# Fitting a minibinder to a Vibrio STAS domain-containing protein

The site on this Vibrio STAS domain-containing protein posed a problem of mixed chemistry. Its nonpolar and aromatic side chains offered surface to bury, but lay among polar and acidic groups that would need hydrogen-bond partners once shielded from water. A helical minibinder of 92 residues had to accommodate both.

Target sequence: MDIKVYLLPQELTIYEVNEVHQDLLDLIETNELIQLDASQVEELDTAGFQLLIWFSKYSQEVNSIPPLCRSGHVVLEYVRTLNVQNQRLLIGQESVSSAYEY

Starting binder: MPEDKPDNPEEYLYVLIRLMVESGEPELVPGTLSRFIEDLRRRGIRPTPSLYELMIEILREVLELLEGDEEAREYAEEQIEIMEEELEELEQ

In silico complex, binder last:
Amino acid sequence: MDIKVYLLPQELTIYEVNEVHQDLLDLIETNELIQLDASQVEELDTAGFQLLIWFSKYSQEVNSIPPLCRSGHVVLEYVRTLNVQNQRLLIGQESVSSAYEY
Amino acid sequence: MPEDKPDNPEEYLYVLIRLMVESGEPELVPGTLSRFIEDLRRRGIRPTPSLYELMIEILREVLELLEGDEEAREYAEEQIEIMEEELEELEQ
């Protein structure tokens, strides 16, 4: 099984999400299996997080593989402070379980 | 055209809308839009009247998708009221 790892940029915000989204769509179109590496993410805003939610749902529904190979500190803190409904994003990671909704 | 970072926050909202629709979780849209507004404020970007009008329109469409989920509908309506007050203050 060949999984392509996409390294997320240090800033994953409203300024980056359009380019990253297009990159991922291009990879999906070529039928590659994809996991995201979020270990280098240092800044995350609502748009960046929504991109991760979109990909996590795609990955689970289409490929049945974990969306992230590495979640990184910033993504984990963002999930922990916002809600539980994003646990799909953290499948296969040591996730912070939460009962919150955002 | 290599426009990786648009200057117009409405263009960013369209990207966010596409992602929210593709995720198919309408009950999360009101909270996501509220946080999007806070992201803009942290960057020193003041939302325009047209941006609020777009977000209100999105929330009204979302209300139709939330039929049967009264709690989510009440939250969405609350966000619409907040945004309408902000829009009114901007248009004074």
């Amino acid at each position: 099984m060949d999984i392509k790892v996409y390294l997320l940029p240090q800033e994953l915000t409203i300024y980056e999400v359009n380019e990253v989204h297009q990159d991922l769509l291009d990879l999906i179109e070529t039928n590659e299996l994809i996991q995201l590496d979020a270990s280098q993410v240092e800044e995350l805003d609502t748009a960046g997080f929504q991109l991760l939610i979109w990909f996590s749902k795609y990955s689970q529904e289409v490929n049945s593989i974990p969306p992230l190979c590495r979640s990184g500190h910033v993504v984990l803190e963002y999930v922990r402070t916002l809600n539980v409904q994003n646990q799909r994003l953290l499948i296969g990671q040591e996730s912070v379980s939460s009962a919150y909704e955002y | 055209m290599p426009e990786d970072k648009p200057d117009n926050p409405e263009e960013y909202l369209y990207v966010l809308i596409r992602l929210m629709v593709e995720s198919g979780e309408p009950e999360l849209v009101p909270g996501t839009l509220s946080r999007f507004i806070e992201d803009l404020r942290r960057r020193g970007i003041r939302p325009t009247p047209s941006l609020y009008e777009l977000m209100i329109e999105i929330l009204r469409e979302v209300l139709e998708l939330l039929e049967g989920d009264e709690e989510a509908r009440e939250y969405a309506e609350e966000q619409i009221e907040i945004m309408e007050e902000e829009l009114e203050e901007l248009e004074q």

All structures and effects on binding came from computation, not measurement. Each candidate was made from, and compared with, the best design so far, called the parent. Replacements always refer to the binder.

## 1. K5R and L28M

With K5R and L28M, the candidate was predicted to bind better and became the parent. Binder Arg5 kept the loop's contact with target Tyr15, while position 28 in helix 2 went from grazing target Gln85 to grazing Val84 and Asn86. Binder Leu19 also gained contact with target Val17, but neither replacement could be credited alone.

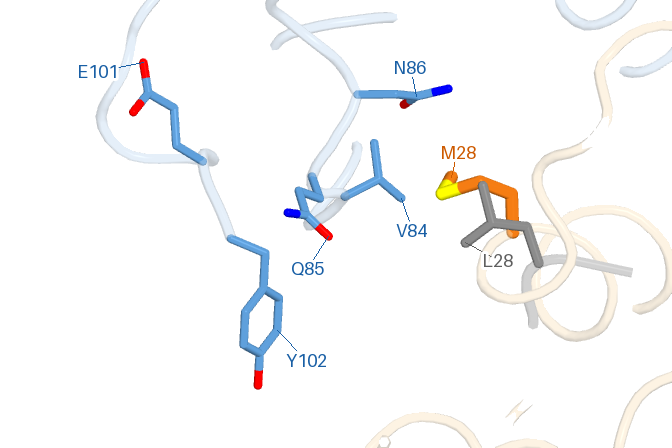
L28M, with the old side chain gray, the new one orange, and target residues including Val84, Gln85 and Asn86 blue. The close-ups each come from a single predicted structure, whose polar contacts are dashed; the text follows the consensus of the predictions, so the two can differ.

## 2. M20F and E22A

M20F and E22A, both in helix 1, came out far behind in the prediction, leaving the binder's placement uncertain. In the parent, Met20 rested against target Gln50, and binder Glu22 hydrogen-bonded to target His21 and Trp54. Alanine cannot supply those bonds, and a rigid ring may have fitted poorly in place of flexible methionine.

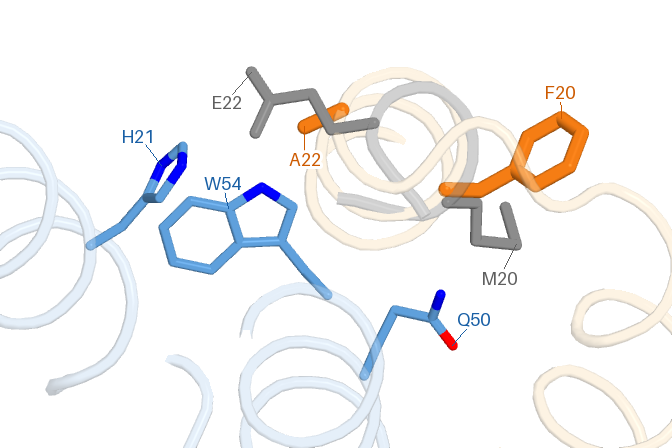
E22A and M20F with target His21, Gln50 and Trp54.

## 3. Y12V and M20F

Pairing Y12V with M20F gave much worse predicted binding and no reliable complex. Binder Tyr12 had lain against target Ile14 and Tyr15, hydrogen-bonding to the latter. Valine lacks that reach and the hydroxyl, although M20F was again a suspect.

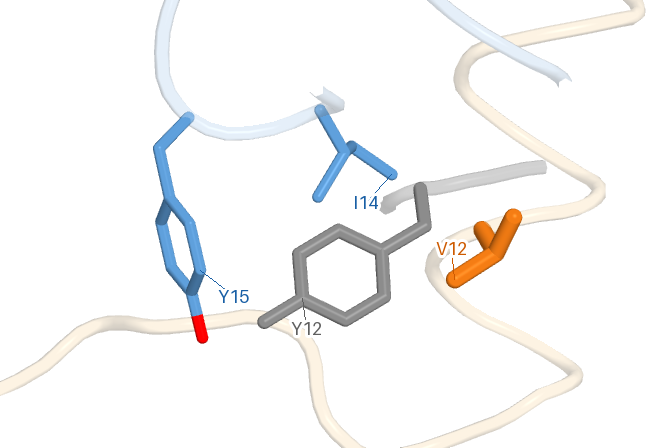
Y12V with target Ile14 and Tyr15.

## 4. S23T, G31I and E91Q

The prediction put S23T, G31I and E91Q ahead, and all were carried forward. Binder Thr23 kept serine's hydrogen bond to target Gln50 and settled against Trp54, plausibly helped by its extra methyl group. Binder positions 31 and 91 had no consistent target contact, though indirect contributions remained possible.

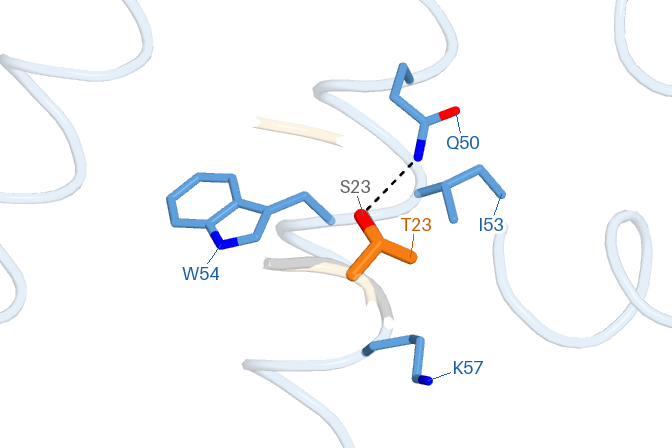
S23T with target Gln50, Ile53, Trp54 and Lys57.

## 5. M1S, L13A, G24N and T32L

The candidate carrying M1S, L13A, G24N and T32L was predicted to bind better and took over as parent. Binder Asn24 added a hydrogen bond from its loop to target Gln50. Binder Leu32 covered target Thr46 and Phe49, where threonine had only skimmed the surface. Either could have helped, whereas binder positions 1 and 13 stayed off the interface. The binder also shifted, moving its Tyr12 from target Ile14 and Tyr15 to Val17, Asn18 and a hydrogen bond with His21.

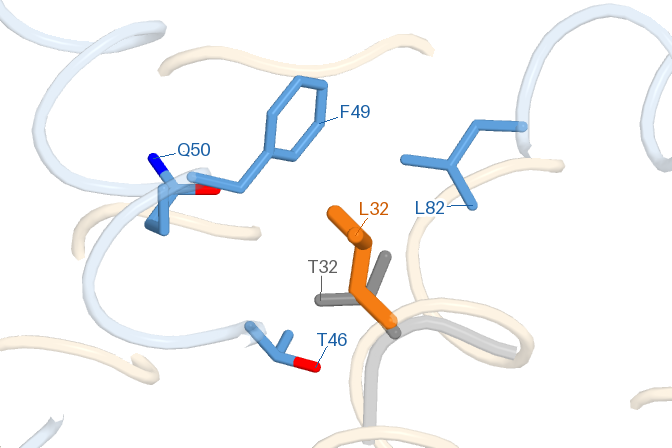
T32L with target Thr46, Phe49, Gln50 and Leu82, the old binder overlaid on the new pose.

## 6. L54S and E85R

L54S and E85R left predicted binding about the same, so the parent stayed. Neither position, in binder helices 3 and 4, engaged the target before or after.

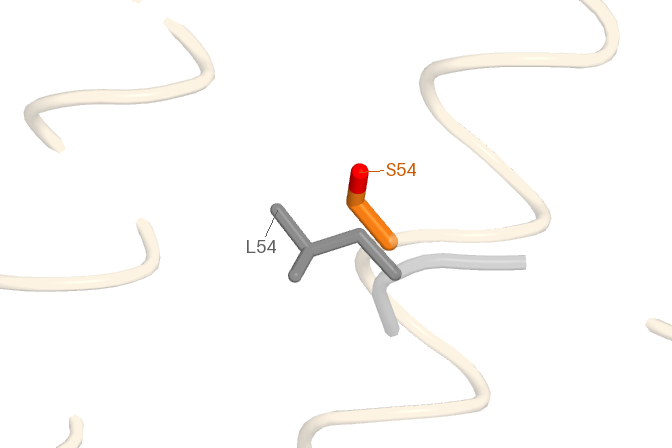
L54S, with no target residue near enough to draw.

## 7. Y14L, P49A and M83F

Y14L, P49A and M83F came out behind in the prediction and were dropped. None held a target contact, yet the binder shifted, and its Tyr12 lost the bond to target His21 and returned to Ile14 and Tyr15. Altered packing within the binder may have been responsible.

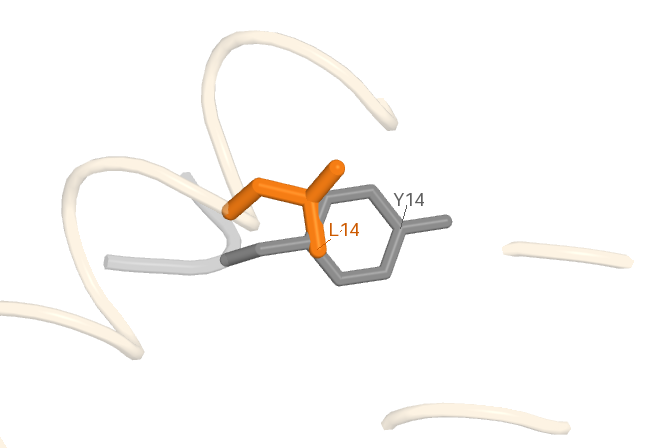
Y14L, with no target residue in drawing range.

## 8. M20T, D39Y and I45Y

With M20T, D39Y and I45Y, the binder was predicted to bind far worse and could not be placed reliably. Its Asp39 had hydrogen-bonded to both the backbone and side chain of target Thr46, an arrangement that bulky tyrosine probably could not keep. The other replacements, facing target Gln50 and Tyr15, may have added to the loss.

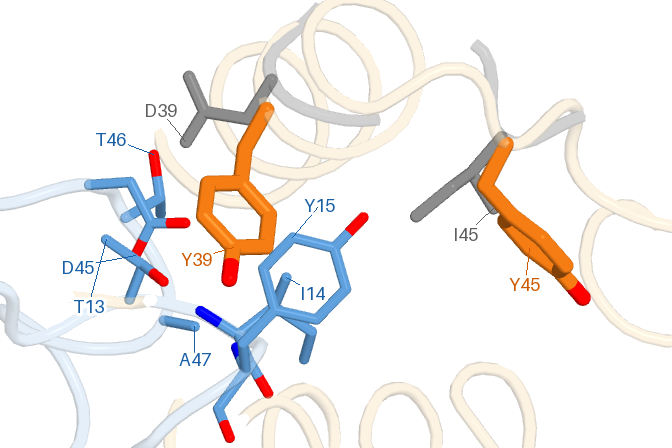
D39Y and I45Y overlaid on the parent's pose, with target Tyr15, Asp45 and Thr46.

## 9. L16M and D39N

L16M and D39N fell far behind in the prediction. Binder Met16 retained contact with target Ala47 and Gln50 and added Leu51. Binder Asn39 kept the bonds to target Thr46 while removing a like charge beside Asp45. Binder Arg35 lost its bond to target Tyr78, but the contacts hardly explained so large a drop.

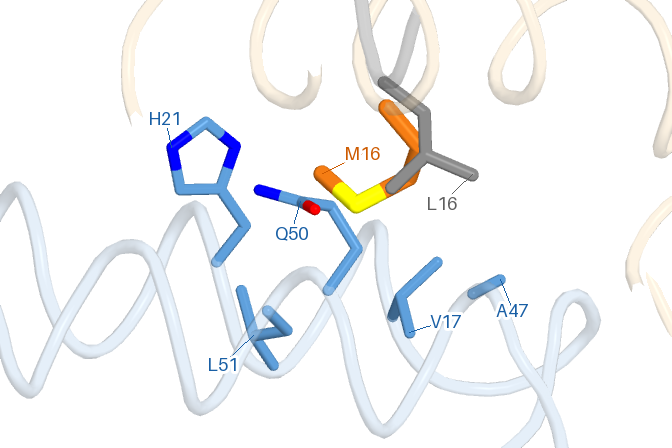
L16M with target Ala47, Gln50 and Leu51.

## 10. V15E, L19N, E27L and R43N

V15E, L19N, E27L and R43N finished about level with the parent in the prediction and were not kept. Binder Asn43 lost arginine's salt bridges to target Glu43 and Asp45 but still met Tyr15, and binder Asn19 still engaged target Gln50 and Trp54. Binder positions 15 and 27 remained marginal. The salt bridges were perhaps dispensable, or offset by gains such as a bond from binder Asn24 to target Tyr100.

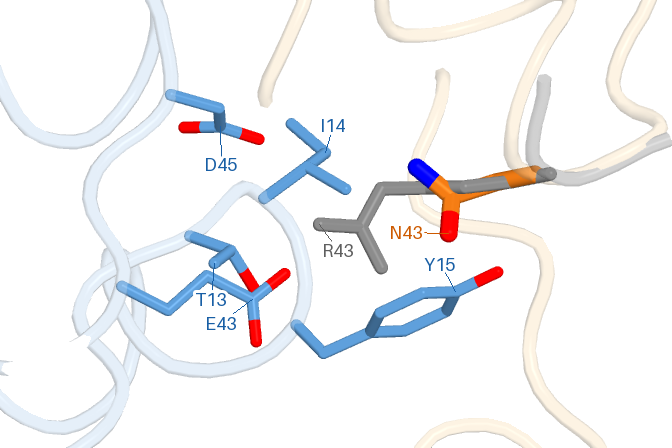
R43N with target Tyr15, Glu43 and Asp45.

## 11. E27L and Y75F

Predicted binding scarcely changed with E27L and Y75F, and the parent stood. Binder Leu27 picked up contact with target Leu89 as binder position 75 lost it, possibly an even trade.

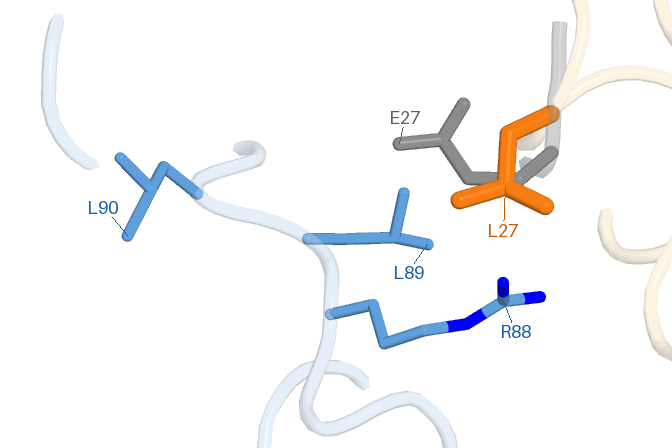
E27L with target Arg88, Leu89 and Leu90.

## 12. E27Q, M28A and F36W

E27Q, M28A and F36W, all in helix 2, made a candidate predicted to bind worse. Binder Gln27 and Ala28 lost touch with target Leu90 and Asn86, respectively. Binder Trp36 kept target Thr46 but lost Ile14, suggesting that the larger ring fitted less well.

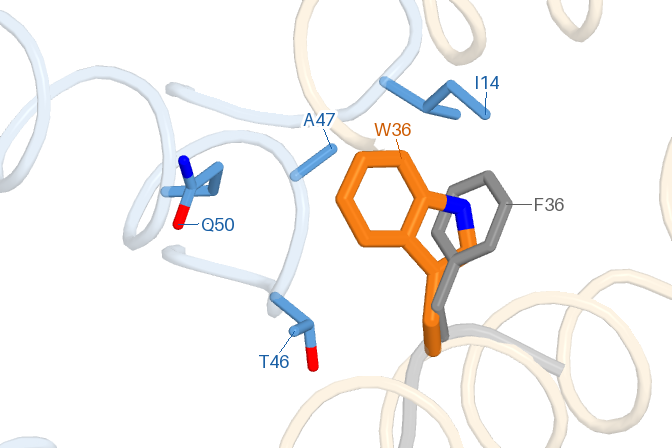
F36W with target Ile14, Thr46, Ala47 and Gln50.

## 13. M20T, M28L, I31M and F36Y

The prediction placed M20T, M28L, I31M and F36Y far behind. Binder Thr20 exchanged packing against target Gln50 for a hydrogen bond, and binder Leu28 only brushed the surface. Binder position 31 moved from target Leu89 to Leu82, and position 36 from target Thr46 to Ala47. The whole binder shifted, so the cause could not be localized.

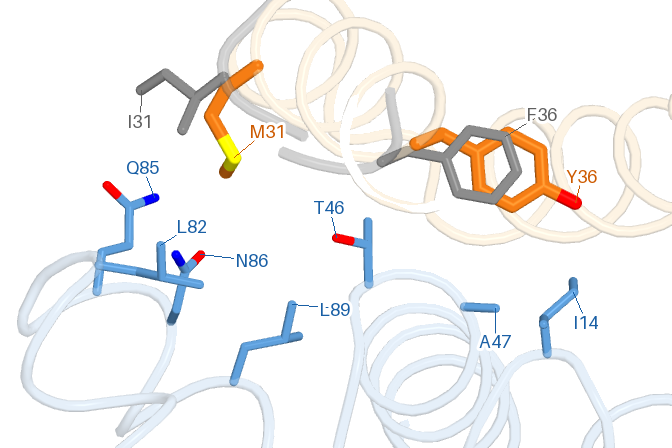
F36Y and I31M with target Ile14, Thr46, Ala47, Leu82 and Leu89.

## 14. L65Q and Y75F

L65Q and Y75F made little predicted difference and were set aside. Binder position 65 lay off the interface, and Phe75 again lost tyrosine's contact with target Leu89, which therefore seemed to matter little.

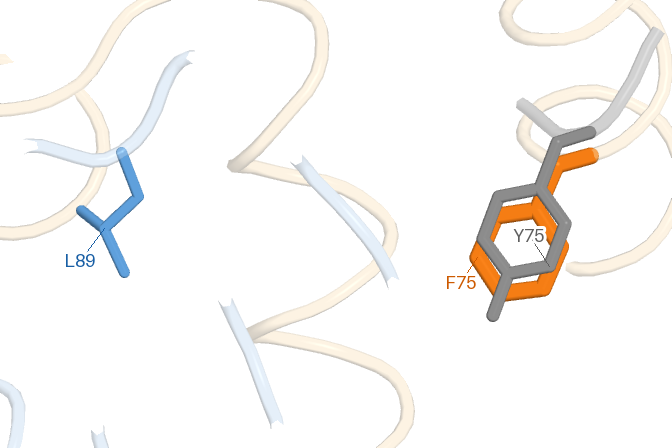
Y75F with target Leu89.

## 15. R35G and D39H

A binder with R35G and D39H was predicted to bind much worse, with no dependable placement. Its Arg35 had lain across target Thr46 and Leu82 and hydrogen-bonded to Tyr78 and Gln85. Glycine removed that side chain and may have loosened helix 2, while histidine may have disrupted the bonds to target Thr46.

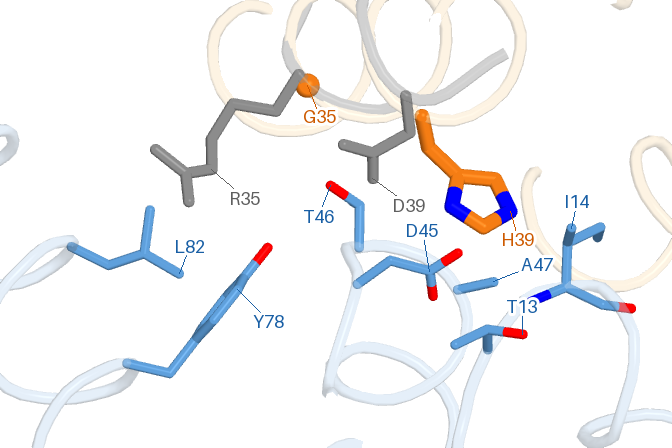
R35G and D39H overlaid on the parent's pose, with target Asp45, Thr46, Tyr78 and Leu82.

## 16. M20L and L32W

M20L with L32W came out far behind in the prediction. Binder Leu20 still met target Gln50, while binder Trp32 additionally reached target Ile53, Leu82 and Ile91 and bonded to Gln50. However, the binder shifted and its Tyr12 lost the bond to target His21. The added bulk may have displaced the wider interface.

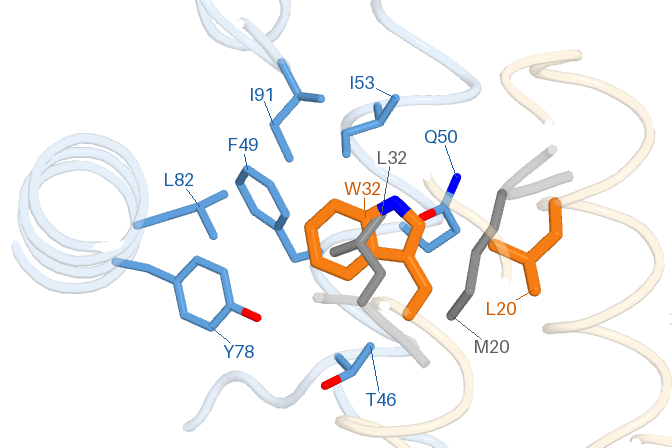
L32W and M20L with target Phe49, Gln50, Ile53, Leu82 and Ile91.

## 17. R5N, Y12F, L19V and M20Y

Predicted binding was far worse with R5N, Y12F, L19V and M20Y, and no trustworthy complex emerged. Binder position 12 lost its hydroxyl, the likely partner of target His21, while positions 5 and 19 became shorter. Another ring at binder position 20 may have crowded target Gln50.

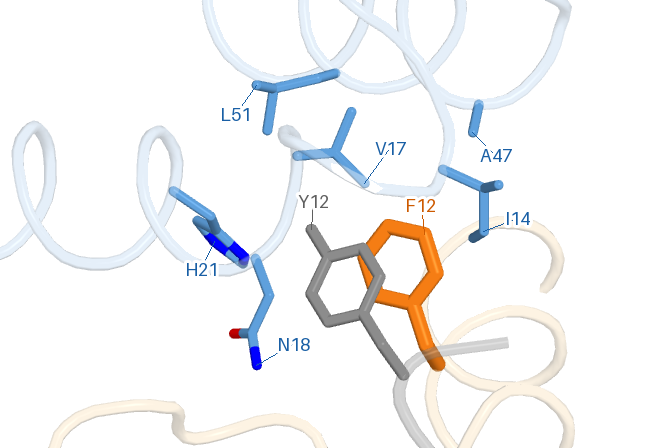
Y12F overlaid on the parent's pose, with target Val17, Asn18 and His21.

## 18. P6M, M20H and T23Y

P6M, M20H and T23Y ended far behind the parent in the prediction. Binder Met6 reached target Asn18, and binder His20 bonded to target Gln50, but binder Tyr23 lost threonine's bond to that glutamine. Binder Arg35 also lost its packing against target Thr46 and Leu82, hinting at a wider disturbance.

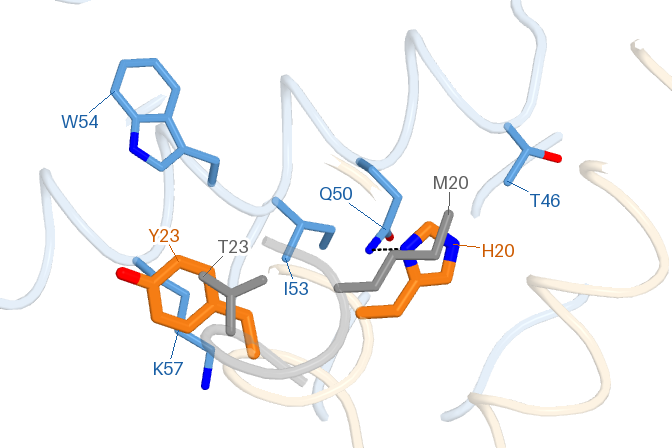
T23Y and M20H with target Gln50, Trp54 and Lys57.

## 19. L32F, R35W, F36W and D69I

The combination of L32F, R35W, F36W and D69I was predicted to bind far worse. Binder Phe32 and Trp35 spread over more of the target around Phe49 and Leu82, while binder Ile69 stayed peripheral. Yet binder Trp36 lost target Ile14, and binder Tyr12 lost target Val17 and His21. Local gains apparently came at the expense of the overall fit.

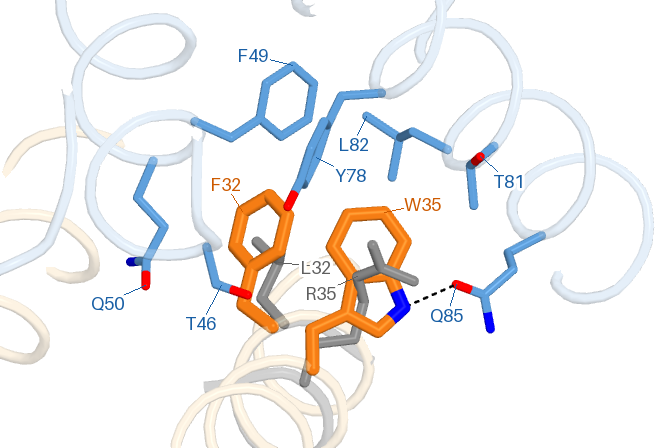
R35W and L32F with target Thr46, Phe49, Tyr78, Leu82 and Gln85.

## What the predictions favored

Candidate 5 was the best overall and was predicted to bind far better than the start, with a confidently modelled interface. It carried M1S, K5R, L13A, S23T, G24N, L28M, G31I, T32L and E91Q.

Final binder: SPEDRPDNPEEYAYVLIRLMVETNEPEMVPILLSRFIEDLRRRGIRPTPSLYELMIEILREVLELLEGDEEAREYAEEQIEIMEEELEELQQ

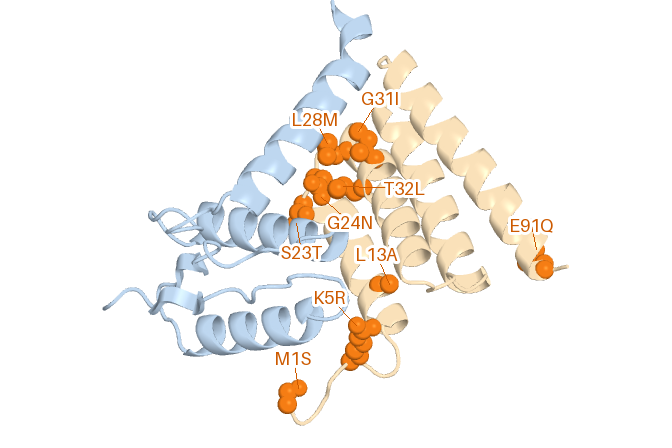
The final complex, with the target pale blue, the binder pale orange, and side chains that differ from the start as orange spheres.

Along binder helix 1 and the following loop, the predictions favored surrounding target Gln50 with nonpolar Leu16 and Met20 and small hydrogen-bonding Thr23 and Asn24. Binder Tyr12 supplied a ring and a hydrogen bond at target His21. On helix 2, they favored moderately sized Leu32 against target Phe49, and binder Phe36 against target Ile14. Binder Arg35 offered long polar reach to target Tyr78 and Gln85, while binder Asp39 bonded to target Thr46 despite the neighboring negative charge.

Every candidate that replaced binder Met20, Phe36 or Asp39 came out behind, even with conservative substitutes, though always alongside other replacements. Binder positions 19, 27, 43 and 75 appeared more tolerant. The predictions argued against adding aromatic bulk at binder positions 20, 23, 32, 35 and 39, and favored side chains that let both helices sit on the target together.